The surface we are looking at belongs to a bacterial DUF4123 domain-containing protein. The binder covers a set of beta strands, along with a short loop and part of a helix, where hydrophobic side chains lie among charges of both signs.

Here is the target: MTSSSVVTQWQALADGYPQVKSISRPFEGGALSCLISRHQVPALLDLLRRYLQQHGMEIEQLGEGLPDYLVLAQQLQCQGDNFETEFLAPIKLYLQLTADFGGYLLCLQSDHSELLAQVQQLAPTPPMPWESFPELDPDTLGGLQGSLAFWQDYLWGPYWQWLRRSGIPKLGDGELARRWEEYSHWHNGEPELAAEQI

And here is our starting binder, a nanobody: QVQLQESGGGLVQAGGSLRLSCAASGTTVSSVAMGWYRQAPGKEREFVAAINRLGRTDYADSVKGRFTISRDNAKNTVYLQMNSLKPEDTAVYYCAVSRSPLPFTDEYDYWGQGTQVTVSS

Backbone model:
Amino acid sequence: MTSSSVVTQWQALADGYPQVKSISRPFEGGALSCLISRHQVPALLDLLRRYLQQHGMEIEQLGEGLPDYLVLAQQLQCQGDNFETEFLAPIKLYLQLTADFGGYLLCLQSDHSELLAQVQQLAPTPPMPWESFPELDPDTLGGLQGSLAFWQDYLWGPYWQWLRRSGIPKLGDGELARRWEEYSHWHNGEPELAAEQI
Amino acid sequence: QVQLQESGGGLVQAGGSLRLSCAASGTTVSSVAMGWYRQAPGKEREFVAAINRLGRTDYADSVKGRFTISRDNAKNTVYLQMNSLKPEDTAVYYCAVSRSPLPFTDEYDYWGQGTQVTVSS
Repeated sequence: MTSSSVVTQWQALADGYPQVKSISRPFEGGALSCLISRHQVPALLDLLRRYLQQHGMEIEQLGEGLPDYLVLAQQLQCQGDNFETEFLAPIKLYLQLTADFGGYLLCLQSDHSELLAQVQQLAPTPPMPWESFPELDPDTLGGLQGSLAFWQDYLWGPYWQWLRRSGIPKLGDGELARRWEEYSHWHNGEPELAAEQI
Repeated sequence: QVQLQESGGGLVQAGGSLRLSCAASGTTVSSVAMGWYRQAPGKEREFVAAINRLGRTDYADSVKGRFTISRDNAKNTVYLQMNSLKPEDTAVYYCAVSRSPLPFTDEYDYWGQGTQVTVSS
């Protein structure tokens, strides 16, 4: 593979969601991270299992290293909120799922760009902000700190910016959704929501 | 505001040991990825070791088996235990924090001021 071909494959994914970045550790490849809703995890796991199987992974190794969602959910209950697995052959794949923010923090790294493209095509969506923070009033938020700043900067903000590429996002019906839409416009540099309501 | 303060550097003879400390404020060391980098005069800053939120570690090949990264959540501090030091390990060592969700990353948001490690032959 020429160096030009390698750069082009990661660049082709850089404008998608979740954004793919080239990284070198723990192995050379591409990586993505996002918050994914719980109901999409079965489809994610099915995608990863099918891809690995198509590339020669044995069914028994898949069952141990990448269980179906029911087994994974039981493991998370027994081992805390984190699941982690890694394969170095036949392809390189690192997966981490951490239960947080009402969903799962997904981190995925692979040396196969087509796998990461298929994850983008899965269209992972985070839980809505009121599902992540059911007790939080968005109208009281100013400067963000801690877990909320992390969620905004690395999980919700990137998703909002991707949605905004297709127009003004709508998160749902009702006053709570509108307040979180307004929060999202303010905290992502988009003050025009009120003007468009004229 | 995340602030990082390194300590524990100094002069040591080859074969000796040092433990570097990185005290953090404005963040919790168990909630971020943390790394150690080093820079010798006239050279680019290079990766030494990292520890992610889950405690998984990674090391540069040149230090594997000699250096150990660890953290103490109660003291909000990350350590770099450096054993079997060589003159080639002479550098300013920097502690760094990434808030990125990726387990390991080349992008770090905050850096300490550095601590000098000098290994004499």

Numbering runs sequentially along each chain and follows no antibody scheme. Every structure and outcome here is computed, and none has been confirmed by experiment. Each round makes a replacement in the parent sequence, meaning the best design so far.

## Round 1: L102->V

We begin in the binder's CDR3, where L102 rests against the target's strand residues A31, L32 and S33. In simulations of the complex, the L102->V variant is predicted to bind less favorably than the parent sequence. Valine only grazes A31 and S33, so it is probably too short to fill this space. Leucine stays.

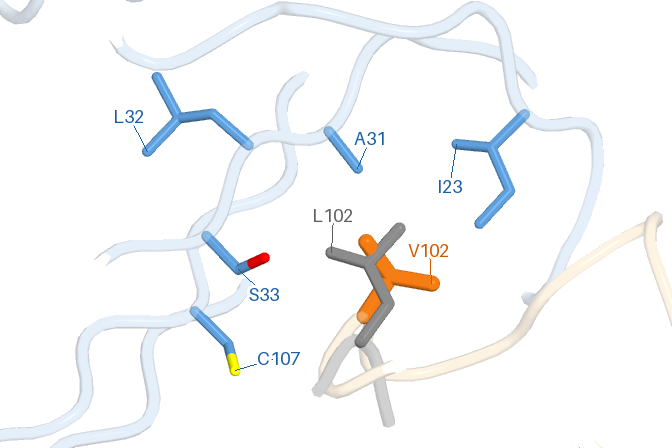
L102->V, with the old side chain in gray, the new one in orange, and target residues including A31, L32 and S33 in blue. In every panel, a dashed line is a polar contact in that particular model; the text goes by what most predictions agree on, which may be fewer bonds.

## Round 2: D58->Y

In CDR2, D58 forms a salt bridge with R25 on the target's loop. Variant D58->Y behaves as a compromised binder in the prediction. Tyrosine finds no lasting contact, and although the binder's D106 now pairs with R25, that apparently does not repay the loss. We keep aspartate.

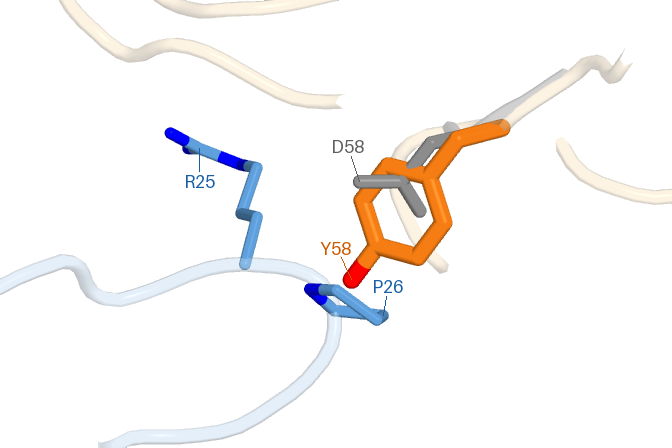
D58->Y beside target R25 and P26.

## Round 3: N52->R

N52, also in CDR2, only brushes target E84, Y94 and Q96. The N52->R variant is predicted to bind less strongly, so we set it aside. Arginine gains a salt bridge to E84 and leans on Y94, but the binder's R56 loses its own contact with Y94. The arginines may be competing for the same space.

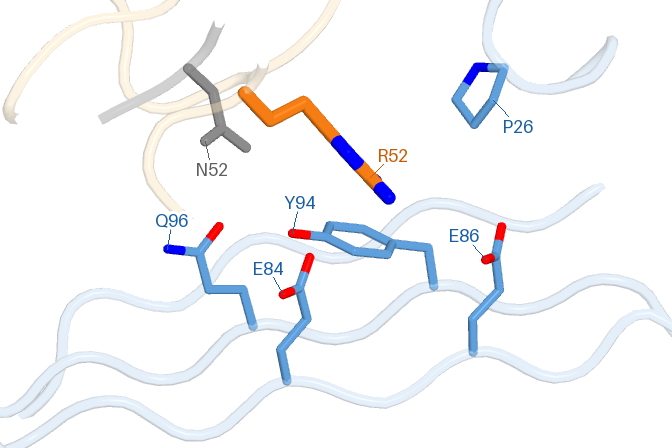
N52->R near target E84, E86, Y94 and Q96.

## Round 4: R53->Y

R53 in CDR2 lies against F150 on the target's helix. The R53->Y replacement sharply decreases the binder's predicted affinity, and arginine stays. The modelled pose is too uncertain to read, so contacts cannot explain the drop.

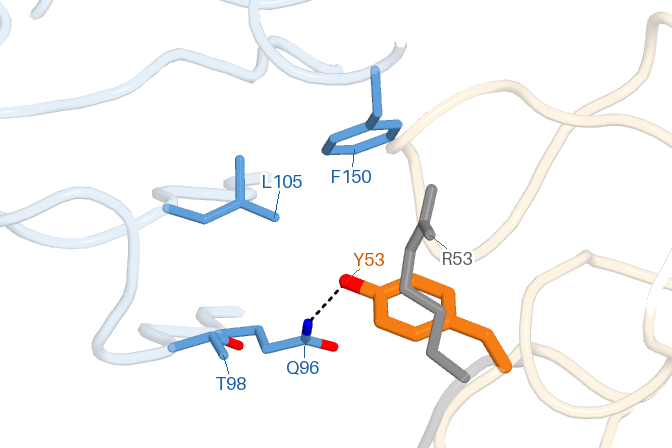
R53->Y with target Q96, T98, L105 and F150.

## Round 5: D106->E

Back in CDR3, D106 just reaches target I23 and S24. In the calculations, D106->E appears to be neutral. The longer glutamate makes a hydrogen bond to S24, which may be worth little more than the bonds to water it replaces. The parent sequence is unchanged.

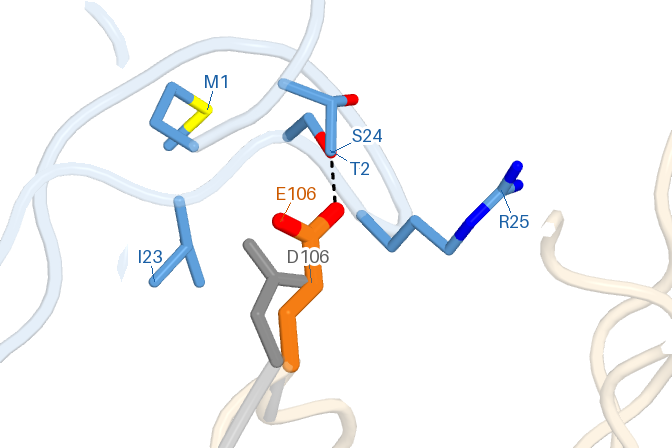
D106->E beside target I23, S24 and R25.

## Round 6: R56->K

R56 in CDR2 forms salt bridges with target E84 and E86 and rests on Y94. In complex with the target, the R56->K variant is predicted to bind less favorably than the parent sequence. Lysine keeps the Y94 contact but loses the salt bridges despite its positive charge. Arginine's longer reach and broad guanidinium group probably matter here, and we retain it.

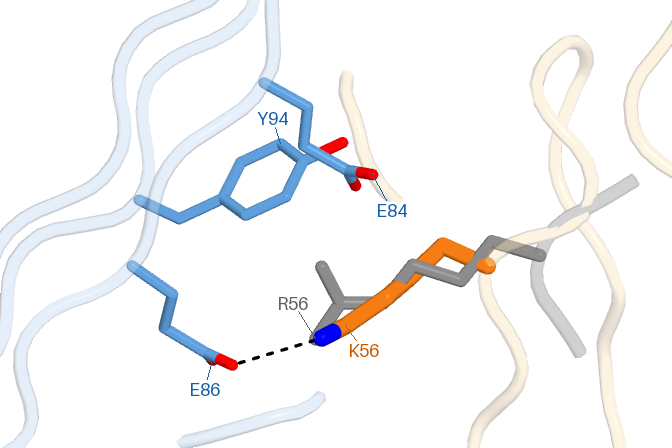
R56->K with target E84, E86 and Y94.

## Round 7: L102->Y

We return to CDR3's L102, over target A31, L32 and S33, with a larger side chain. Variant L102->Y is modelled as a poorer binder and is dropped. Yet tyrosine keeps those contacts, adds target K21 and I23, and hydrogen bonds to the backbone of Q19. The contacts alone don't explain this. Since valine also loses, leucine's particular size and shape may be what suits the site.

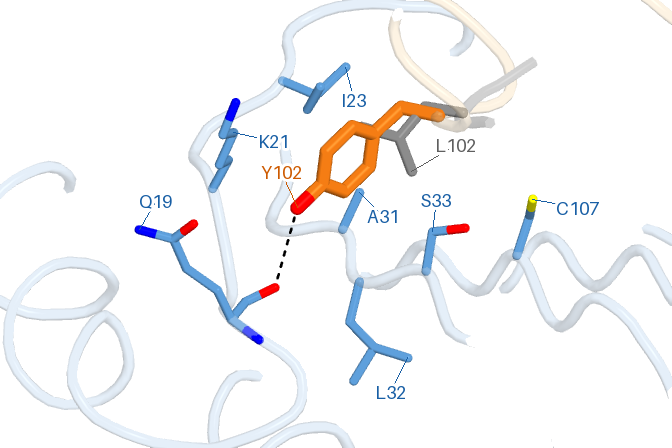
L102->Y among target Q19, K21, I23, A31, L32 and S33.

## Round 8: F104->I

F104 in CDR3 sits against R25 and P26 of the target's loop. The F104->I variant is expected to bind less strongly. Isoleucine holds on to R25 but loses P26, and the binder's L102 slips away from target L32. The flat ring may both cover the loop and help position CDR3, so phenylalanine stays.

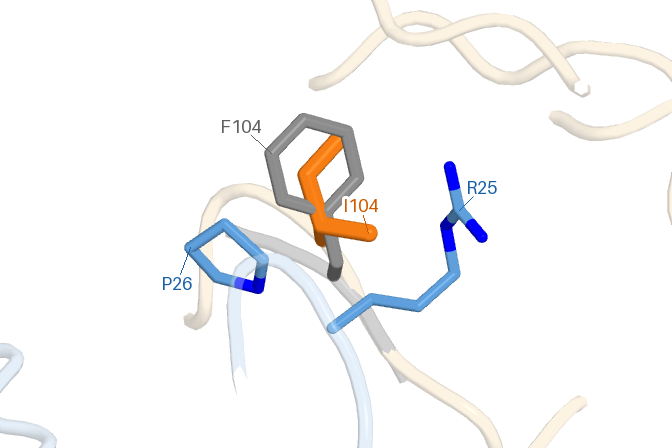
F104->I next to target R25 and P26.

## Round 9: S100->Y

S100 in CDR3 makes only glancing contact with Y154 on the target's helix. The S100->Y replacement decreases computed affinity. Tyrosine settles against target K21 and Y154, but the binder's P103 loses target C107. Perhaps the added bulk shifts CDR3 off its seat on the strands. We keep serine.

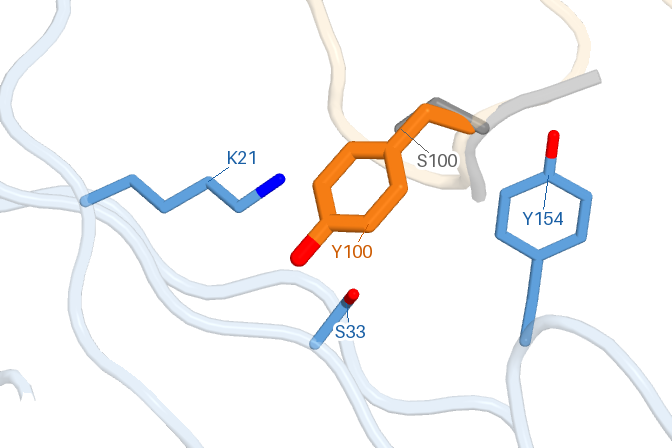
S100->Y with target K21, S33 and Y154.

## Round 10: R99->M

R99 in CDR3 forms a salt bridge with target D153 and lies along Y154. R99->M appears to boost predicted binding, and this variant becomes the parent sequence. Methionine gives up the salt bridge and keeps Y154. A plausible reason is that a flexible, nonpolar side chain can cover that ring without the cost of stripping water from a charge.

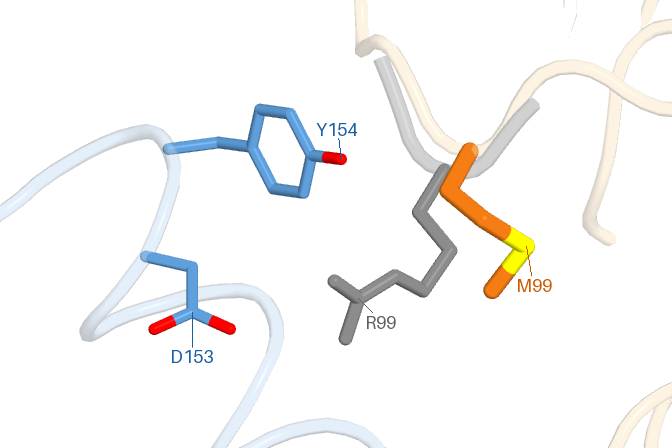
R99->M beside target D153 and Y154.

## Round 11: T105->E

T105 in CDR3 has no consistent partner on the target. In simulations, the T105->E variant is predicted to bind about as favorably as the parent sequence. Glutamate pairs with target K21, and the binder's L102 picks up K21 and I23. Meanwhile, the binder's D58 loses target R25 and P26, and its neighbor Y59 loses a backbone hydrogen bond to R25. Gains and losses seem to cancel, and threonine stays.

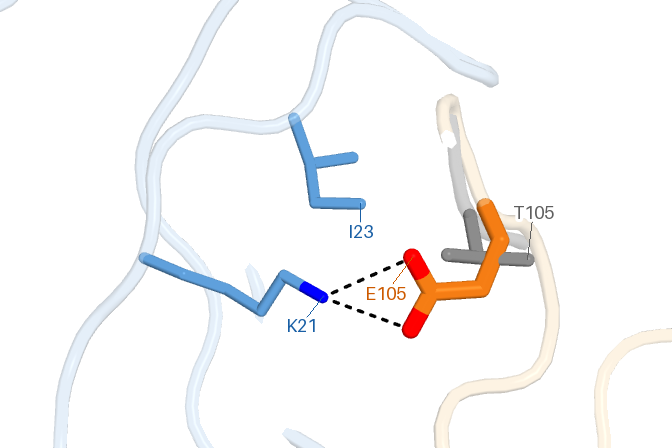
T105->E near target K21 and I23.

## Round 12: Y59->L

Now consider Y59 itself, in CDR2, whose backbone hydrogen bonds to target R25. Variant Y59->L behaves as an improved binder in the prediction, and we carry it forward with M99. Leucine makes the same backbone bond, so the contacts offer no explanation. The side chain may act indirectly, through how CDR2 sits.

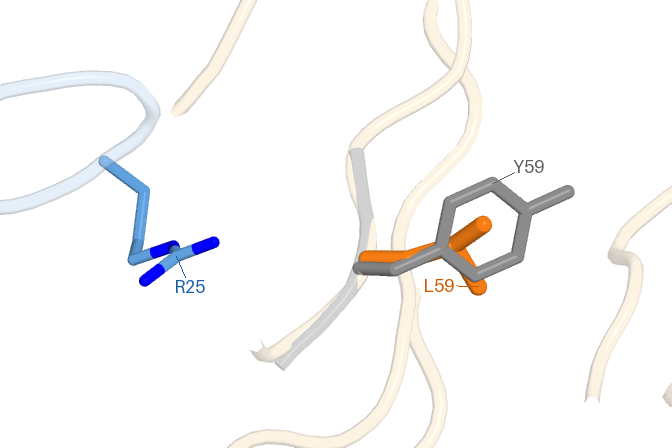
Y59->L with target R25.

## Round 13: D58->I

In the current parent sequence, CDR2's D58 pairs with target R25 and also touches P26. The D58->I variant is predicted to bind less strongly and is dropped. Isoleucine lies against both residues, but the salt bridge goes, as does the backbone bond from the binder's L59. The binder's Y37 and D106 engage R25 instead, by hydrogen bond and salt bridge respectively. As with tyrosine, substitute partners seem not to make up for aspartate.

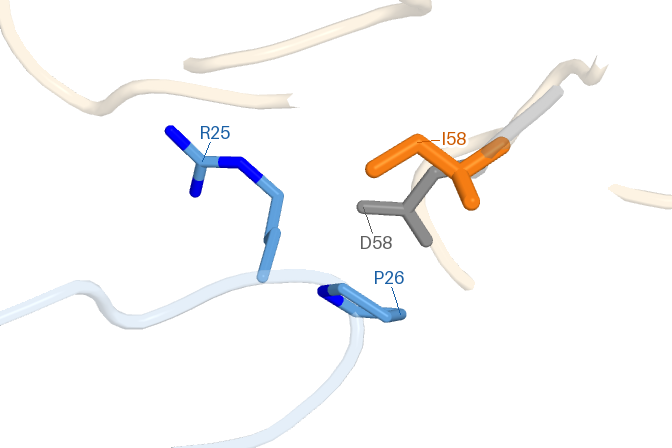
D58->I beside target R25 and P26.

## Round 14: N52->S

We revisit N52 in CDR2, which now skims target E84 and Y94. The N52->S replacement increases predicted affinity and joins the parent sequence. Serine makes no persistent target contact, and the binder's R56 even loses its salt bridge to E84, so the contacts don't account for the gain. Taken with the arginine result, it suggests that a small residue here leaves its neighbors room to settle.

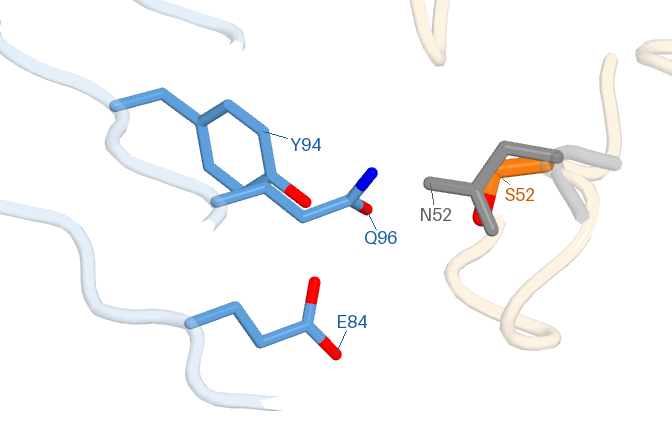
N52->S near target E84, Y94 and Q96.

## Round 15: D58->E

D58 in CDR2 still pairs with target R25 and touches P26, and D58->E keeps its charge while adding a methylene group. This appears to compromise computed binding. Glutamate retains P26, but the salt bridge and L59's backbone bond to R25 both disappear, even as the binder's R56 gains P26 and F104 gains R25. The site probably needs a negative charge at aspartate's reach, so D58 remains.

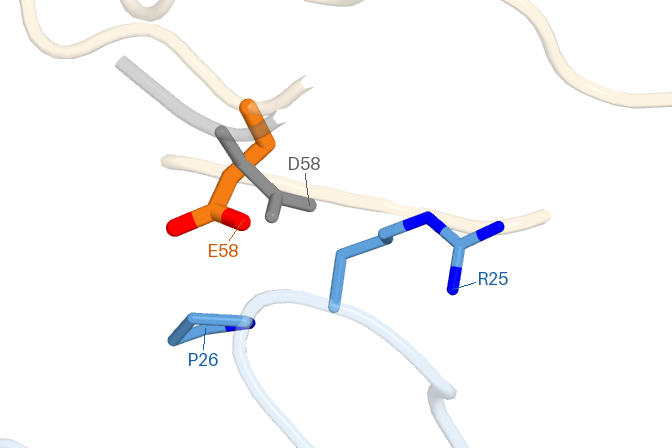
D58->E with target R25 and P26.

## Round 16: P103->G

P103 in CDR3 nestles against Y94 and C107 on the target's strands. From simulations of the complex, the P103->G variant is expected to bind less favorably than the parent sequence. Glycine loses Y94 and scarcely reaches C107. Removing the ring likely costs both nonpolar contact and loop rigidity, so proline stays.

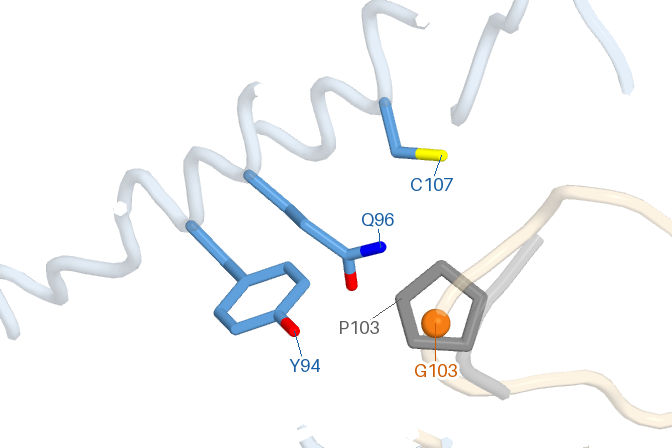
P103->G among target Y94, Q96 and C107.

## The resulting design

The best design carries N52->S, Y59->L and R99->M. It is predicted to bind far better than the starting nanobody, and its interface is modelled with confidence.

Here is its sequence: QVQLQESGGGLVQAGGSLRLSCAASGTTVSSVAMGWYRQAPGKEREFVAAISRLGRTDLADSVKGRFTISRDNAKNTVYLQMNSLKPEDTAVYYCAVSMSPLPFTDEYDYWGQGTQVTVSS

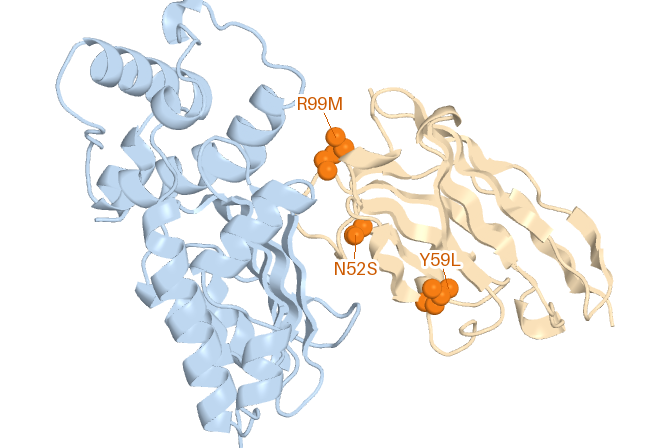
The whole final complex, with the target in pale blue, the binder in pale orange, and the side chains that differ from the start as orange spheres.

So what does this target want? At its loop, the predictions favor aspartate at binder position 58, paired with target R25, alongside the backbone bond from L59. Aromatic, branched and longer acidic replacements for D58 all fare worse. The binder's framework residue F47 also rests on R25, while F104 covers target P26, where its ring is preferred to isoleucine.

Across the strands, they favor the binder's R56 against target E86 and Y94, a medium-sized L102 over A31 and S33, and a rigid P103 on Y94 and C107. At the helix, they prefer methionine to arginine at binder position 99, against target Y154. They also favor a small serine at binder position 52 and leucine over tyrosine at 59, for reasons the contacts leave open.

Other binder residues complete the modelled interface. D106 meets target I23 and S24, and glutamate does about as well there when tried. L54 lies on target N82, E84 and Q96, P101 spans the strands and helix, and E107 pairs with target K21, although these positions are never varied.

Finally, the predictions argue against extra bulk at binder positions 52, 100 and 102, against trimming 102 or 103, against lysine at 56, and especially against tyrosine at 53. An added contact does not reliably improve a design here, so with each replacement, check what the neighboring residues give up.